The starting design was an 81-residue minibinder that laid two helices against a mostly helical surface of its target, the lactose/cellobiose-specific IIA subunit of a PTS system from Bacillales.

Target sequence: MGMETNHELNLEQICMEMISSSGTARGLLLEAMDYVKPKNEQKIRELFEEANTLLRRAHRSQTSLMTGETNGRKVEMSVLVVHAQDHLMTTLTIRDLVEKLTEVL

Starting binder sequence: SEELRDALRLQLFQAQHIKVEAQMAAGMIAGLRAIHRRDGGNPLIRRVTEALIPVLQNKIAELARERARVLRTARRIADAI

A model of the two together, with the target as the first chain:
Amino acid sequence: MGMETNHELNLEQICMEMISSSGTARGLLLEAMDYVKPKNEQKIRELFEEANTLLRRAHRSQTSLMTGETNGRKVEMSVLVVHAQDHLMTTLTIRDLVEKLTEVL
Amino acid sequence: SEELRDALRLQLFQAQHIKVEAQMAAGMIAGLRAIHRRDGGNPLIRRVTEALIPVLQNKIAELARERARVLRTARRIADAI
């Protein structure tokens, strides 16, 4: 199917994608803590790879907001946009903290 | 144009959001330092607090660089208006 013309997402869908992908990634990162003792480096790596794939997807959605690629609509400041941004940014911080914890523990 | 003004507003919003995130990381550092002072006699607490503070310090530096990039973009947009 070579139809790209109807894949644009509305603002609400973009924010929900950010929230969903970030939340799932956060769960995977927290799951990695289950493997620090006894340490299973391969499982930790797999969980981080999956989380990073989801976070790259969330970041692409955020970029669409920042560039106005949301079907030509103006991006409005709203509780939903703030909430979606919070999910992504807090999850990125959690990733950095969990990464260090898996290293030192 | 209205498109440029909307783009500028979005960049300025993003810059403010990054600033808030950096402030939250700084608050976490303060909390970790308080825990280290109070409970750092426990070796696990000391190890964790000493390891995490530099991570958050680096995060603040990364956020500052990202904010600077966003503000440079904002300046370019403003100049085009």

Every structure and every change in binding described here was predicted, and none was measured.

On binder helix 1, D6 formed a salt bridge with target K74, L10 and Q14 rested on target M66, and F13 covered target M77 and V82. Further along, H17 lay against target Q85, D86 and M89, with E21 also on M89. Helix 2 set V48, A51, L52, V55 and L56 along the target stretch from D96 to V104. Binder K59 paired with target D96, while binder E62 put a like charge nearby.

## Round 1: L56→E

The substitution L56→E, on helix 2, made the modelled interaction far weaker. Leucine had packed against target L97, whereas the glutamate variant had no reliable placement. Pressing a charge against a hydrocarbon side chain probably cost too much, and the starting design remained the incumbent, the best so far.

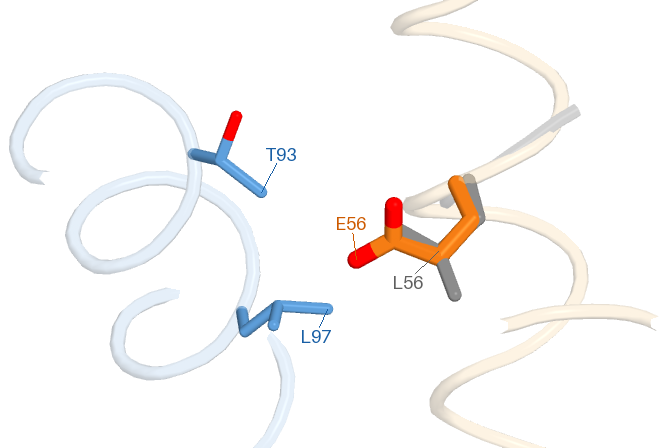
L56→E overlaid on the earlier pose, with the old side chain gray, the new one orange, and target T93 and L97 blue. Dashes in these pictures mark polar contacts in a single prediction; some don't hold up in repeat predictions, and the text doesn't count them.

## Round 2: A51→L

A51→L was expected to hurt badly. This helix 2 alanine had fitted against target K100 and V104, and with leucine no convincing complex emerged. The likely reason was a lack of room for the larger side chain.

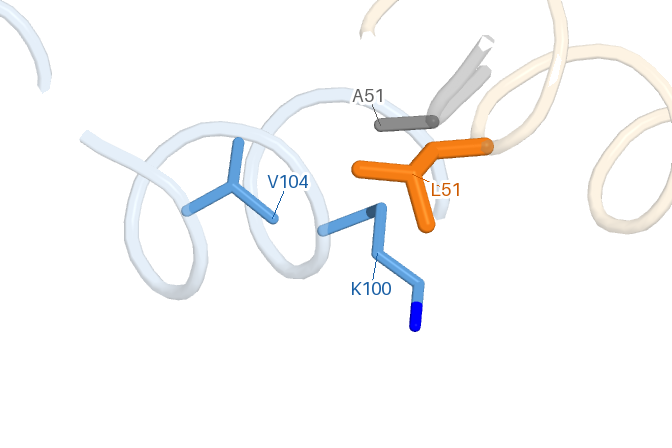
A51→L beside target K100 and V104.

## Round 3: R47→N

With R47→N, the design was less likely to bind, by the model. Arginine on helix 2 had only brushed target V104 and L105, and the shorter, neutral asparagine brushed V104 alone. Such faint contacts did not explain the decline.

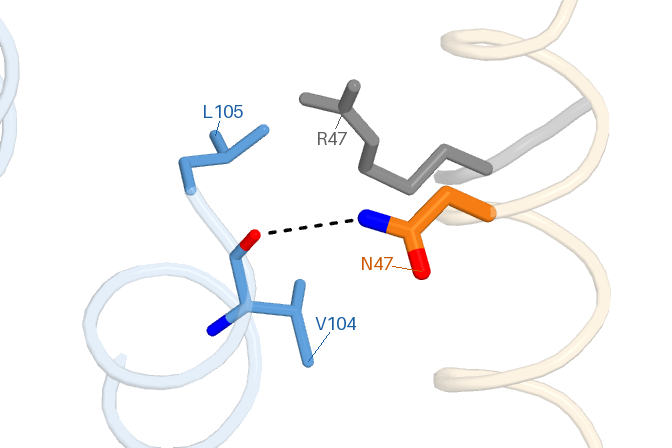
R47→N near target V104 and L105.

## Round 4: E21→H

E21→H, on helix 1, made the modelled interaction much stronger. Histidine kept the packing on target M89 and added a hydrogen bond to target D86. Replacing an acid with a hydrogen-bond donor near that aspartate plausibly outweighed two contacts lost elsewhere, binder H17 with target M89 and binder V55 with target L97. This variant became the incumbent.

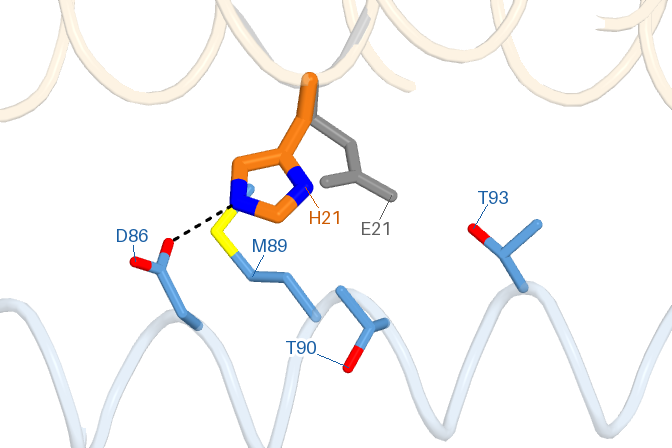
E21→H among target D86, M89, T90 and T93.

## Round 5: F13→Y/R47→E/L52→F

F13→Y/R47→E/L52→F was expected to be a far weaker binder than the new incumbent. Tyrosine 13 leaned on target M77 instead of V82. Binder R47 had by now gained packing and a backbone hydrogen bond with target V104, which glutamate merely grazed. Phenylalanine 52 kept target L97 and L101 but lost K100, and binder A51 came off V104. Helix 2 may have sat less snugly, though no single substitution could be blamed.

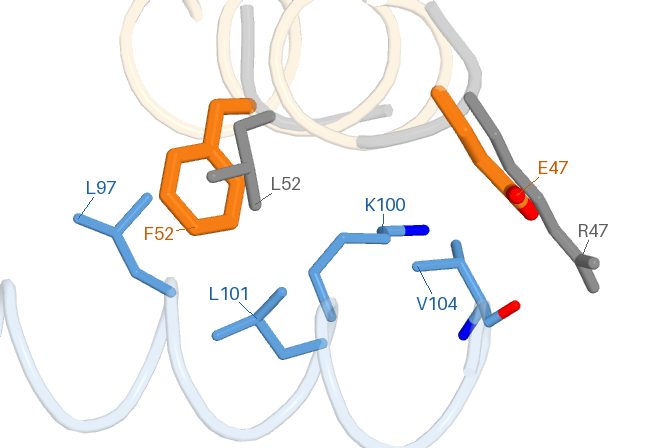
L52→F and R47→E with target L97, K100, L101 and V104.

## Round 6: D6→A/A7→Q/F13→N

Predicted binding was essentially unchanged by D6→A/A7→Q/F13→N, all on helix 1. Position 6 gave up its salt bridge to target K74, position 13 left target V82, and position 7 had no lasting contact either way. Meanwhile binder H17 regained target M89, and binder H21 traded its D86 hydrogen bond for one to the M89 backbone, plus packing on T90. Either the lost contacts mattered little or the gains offset them. The incumbent stayed.

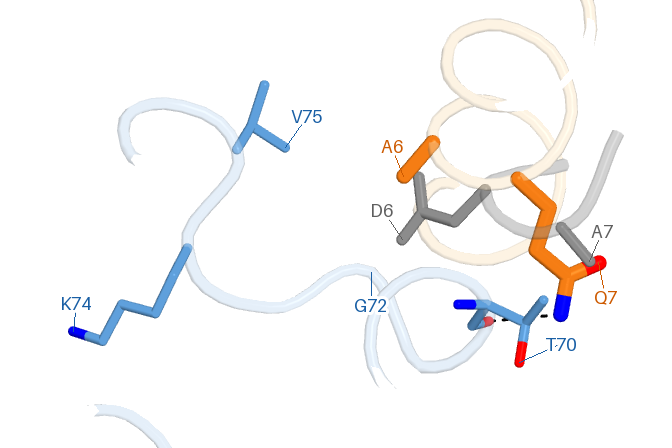
D6→A and A7→Q near target T70, G72, K74 and V75.

## Round 7: Q14→Y

Q14→Y was expected neither to help nor to hurt. Both side chains reached from helix 1 to target M66, but tyrosine packed against and hydrogen-bonded to target Q62, where glutamine had bonded to Q85. It looked like an even exchange, and it was not carried forward.

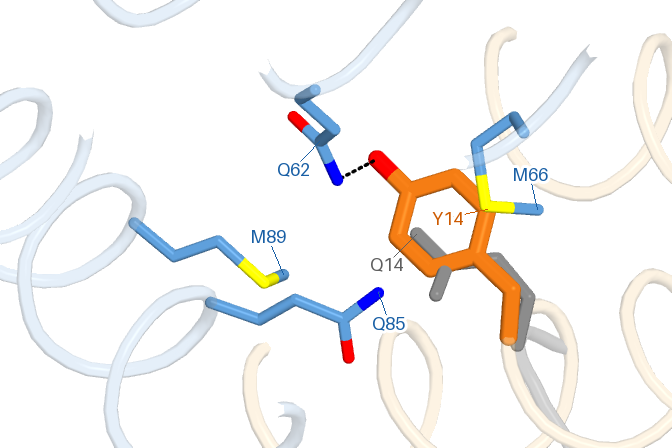
Q14→Y with target Q62, M66, Q85 and M89.

## Round 8: L10→V/R47→E/K59→L

After L10→V/R47→E/K59→L, binding was much less likely, by the model, and no dependable pose was found. Valine shortened the side chain that had reached target M66, glutamate could not donate arginine's hydrogen bond to the target V104 backbone, and leucine lacked the charge that had paired with target D96. Any of these could have contributed.

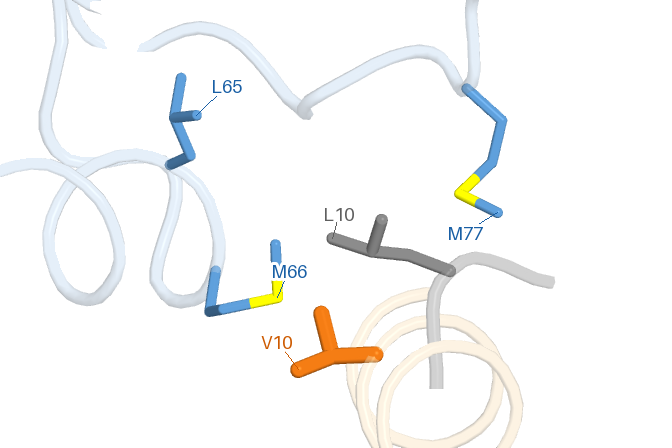
L10→V near target L65, M66 and M77.

## Round 9: D6→A/F13→N/H17→R

D6→A/F13→N/H17→R was expected to be a stronger binder, and all three substitutions entered the incumbent. Histidine 17 had packed on target V82 and Q85 and hydrogen-bonded to Q85 and D86. Arginine instead lay along V82 and M89 and formed a salt bridge with D86, while binder H21 gained packing on target T90. Alanine 6 lost target K74, and asparagine 13 scarcely reached V82.

Those last two substitutions had also appeared in the neutral round 6, which pointed toward arginine, with its long stem and positive tip. That round included A7→Q, however, so the comparison did not isolate it.

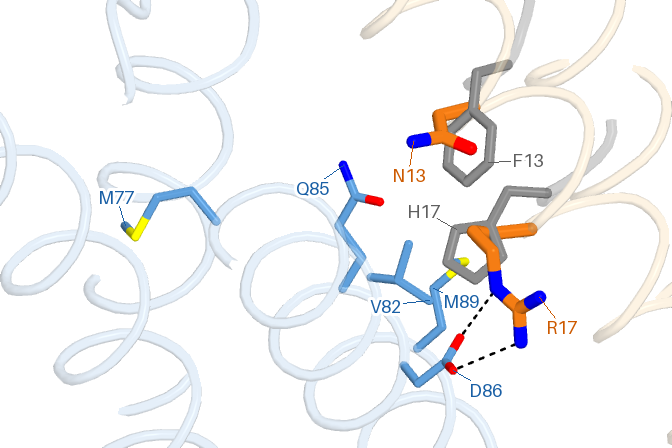
H17→R and F13→N with target M77, V82, Q85, D86 and M89.

## Round 10: N13→D/H21→I/V48→E

The modelled interaction became far weaker with N13→D/H21→I/V48→E, leaving the binder's placement uncertain. Isoleucine could not supply histidine's hydrogen bond to target D86, and glutamate put a charge where valine had met target L101. Both seemed plausible causes, although the new acid at position 13, previously only skimming target V82, could not be excluded.

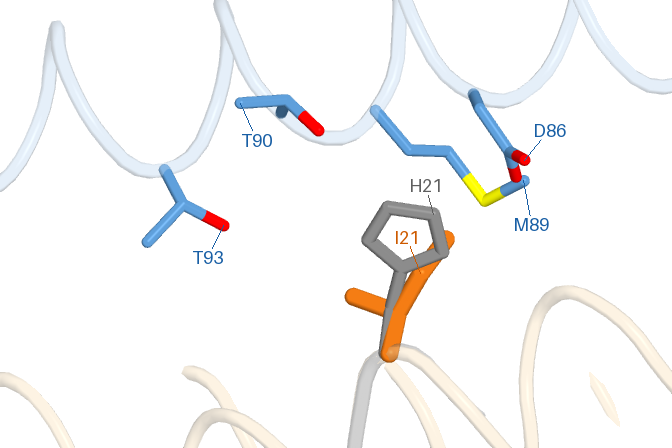
H21→I overlaid on the earlier pose, with target D86, M89, T90 and T93.

## Round 11: R17→V/R47→L/L56→F

R17→V/R47→L/L56→F was expected to hurt greatly. Valine 17 retained target V82 but lost M89 and the D86 salt bridge, and leucine 47 dropped the hydrogen bond to the target V104 backbone. Phenylalanine 56 kept target L97 and added T93, while binder I18 and K59 picked up target M89 and T93, respectively. The extra packing apparently could not replace the polar contacts.

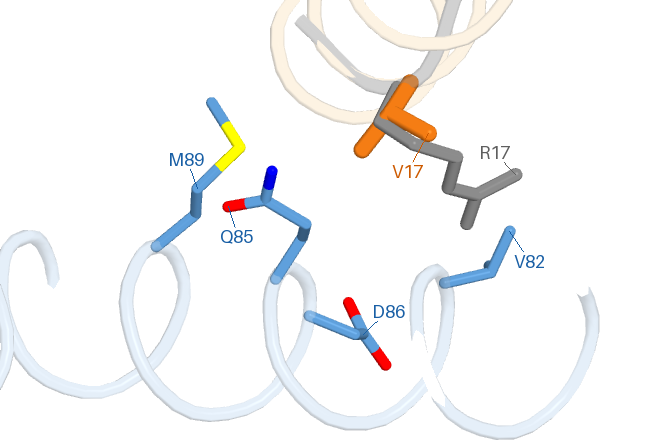
R17→V beside target V82, Q85, D86 and M89.

## Round 12: E3→D/H21→E/M28→I

By the model, E3→D/H21→E/M28→I was far less likely to bind. Glutamate 21 held none of histidine's contacts with target D86, M89 and T90, the binder shifted, and its Q11 lost a hydrogen bond to the target M66 backbone. Position 3 lost a glancing contact with target E69, and position 28 grazed target V104 instead of T93. Repulsion between glutamate 21 and D86 would fit round 4, though the other substitutions may have contributed.

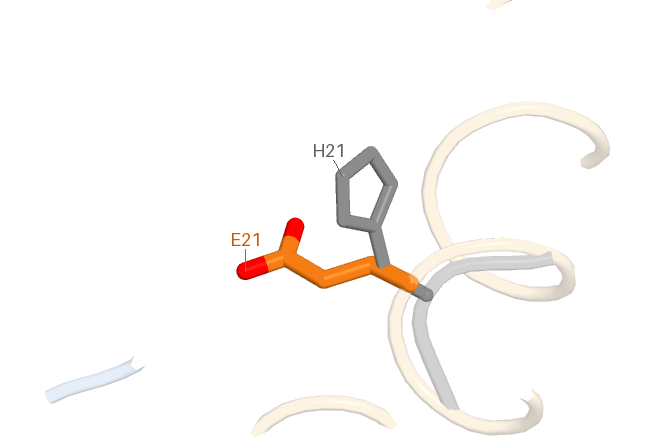
H21→E, with the old binder laid onto the new pose.

## Round 13: L10→W/Q11→M/A51→V

L10→W/Q11→M/A51→V sharply weakened the modelled interaction, and no trustworthy arrangement remained. Tryptophan added bulk where leucine had met target M66, and methionine could not reproduce glutamine's hydrogen bond to that residue's backbone. Valine enlarged position 51 beside target K100 and V104, perhaps repeating the crowding suspected in round 2. Their effects could not be separated.

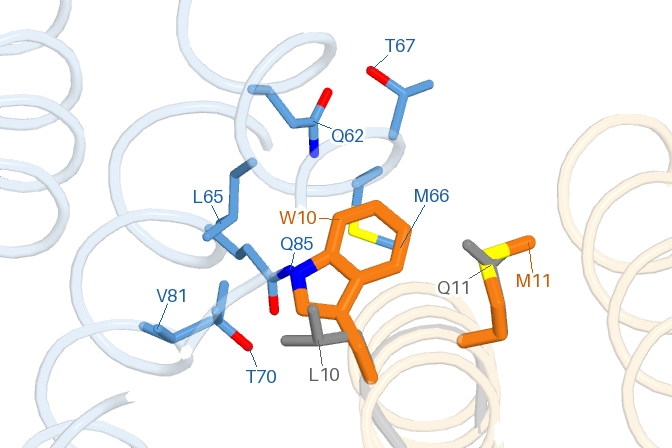
L10→W and Q11→M overlaid on the earlier pose, with target residues including L65, M66 and T67.

## Round 14: Q14→H/V55→R/K59→Y

A much weaker binder was expected from Q14→H/V55→R/K59→Y. In the incumbent, Q14 had touched target M66 and hydrogen-bonded to Q85, V55 had nestled against target D96 and K100, and K59 had paired with D96. The variant could not be placed with confidence. Losing that salt bridge while bringing arginine near the positive K100 was one possible explanation.

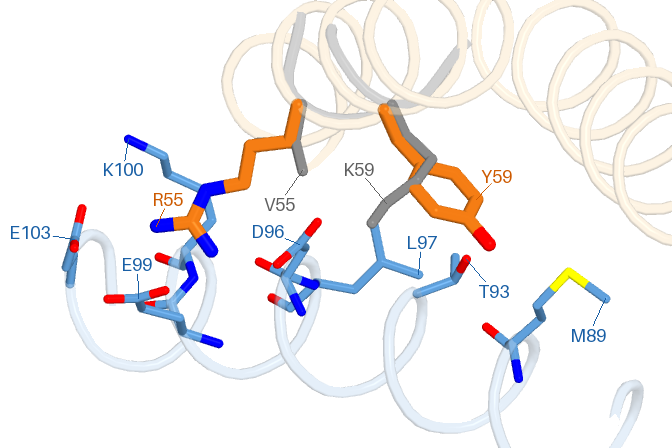
K59→Y and V55→R overlaid on the earlier pose, with target residues including T93, D96, L97 and K100.

## Round 15: Q14→R/H21→F/R47→L

Q14→R/H21→F/R47→L left the design far less likely to bind, by the model, with no clear pose. The replaced residues had hydrogen-bonded to target Q85, D86 and the V104 backbone, respectively. Phenylalanine and leucine side chains cannot make such bonds, and arginine differs from glutamine in reach and charge, so the damage may have been shared.

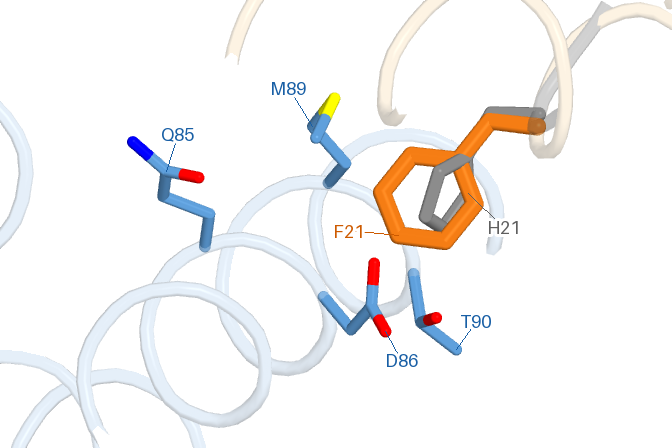
H21→F overlaid on the earlier pose, with target Q85, D86, M89 and T90.

## Round 16: H21→R

H21→R alone was expected to hurt severely. Histidine had hydrogen-bonded to target D86 while tucked against D86, M89 and T90, and arginine yielded no credible complex. A positive charge was evidently not enough. The site probably suited a compact ring, especially with binder R17 already engaging D86.

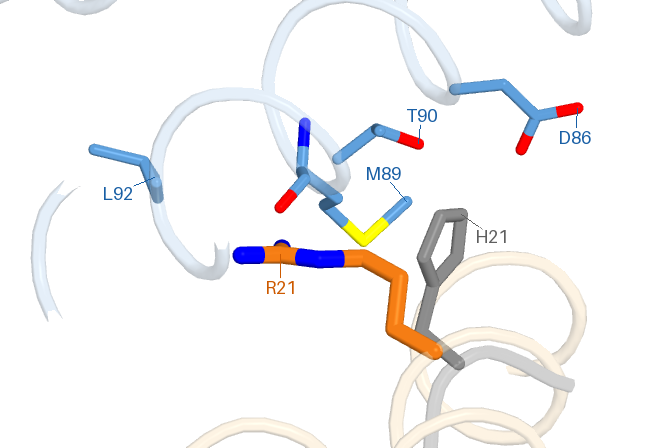
H21→R overlaid on the earlier pose, with target D86, M89, T90 and L92.

## Round 17: R17→Y

With R17→Y, the modelled interaction got weaker. Tyrosine still lay against target V82 but lost M89 and the salt bridge to D86, and binder H21 no longer packed on D86. This supported the idea that position 17 benefited from a flexible, positive side chain.

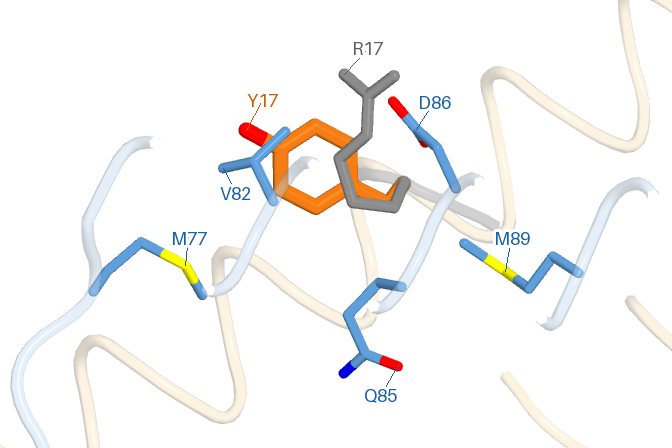
R17→Y with target M77, V82, Q85, D86 and M89.

## The design and the target

The best design overall was the incumbent from round 9. It carried D6→A/F13→N/H17→R/E21→H and was expected to be a far stronger binder than the start, with a confidently modelled interface.

Final binder sequence: SEELRAALRLQLNQAQRIKVHAQMAAGMIAGLRAIHRRDGGNPLIRRVTEALIPVLQNKIAELARERARVLRTARRIADAI

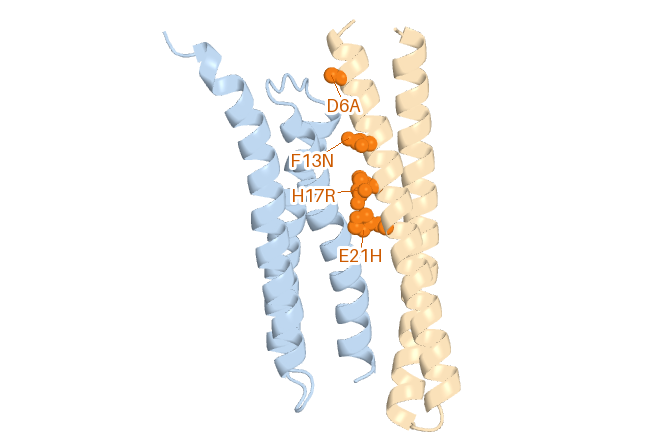
The whole final complex, with the target pale blue, the binder pale orange, and side chains that differ from the start as orange spheres.

On helix 1, the predictions favored side chains that bonded to target D86 while packing against M89: arginine at 17 and histidine at 21. Binder L10, Q11 and Q14 gathered around target M66, with tyrosine tolerated at 14. The original D6 and F13 appeared dispensable.

On helix 2, they favored a small alanine at 51 and aliphatic residues at 48, 52, 55 and 56 along the target surface around L97, K100 and L101. At either end, binder R47 bonded to the target V104 backbone and binder K59 paired with target D96. Support for positions 10, 11, 48, 52, 55 and 59 came only from contacts and combined substitutions, so it was less certain.

The clearest things to avoid, by the model, were glutamate or arginine at 21, tyrosine in place of arginine at 17, asparagine at 47, added bulk at 51, and an acid at 56.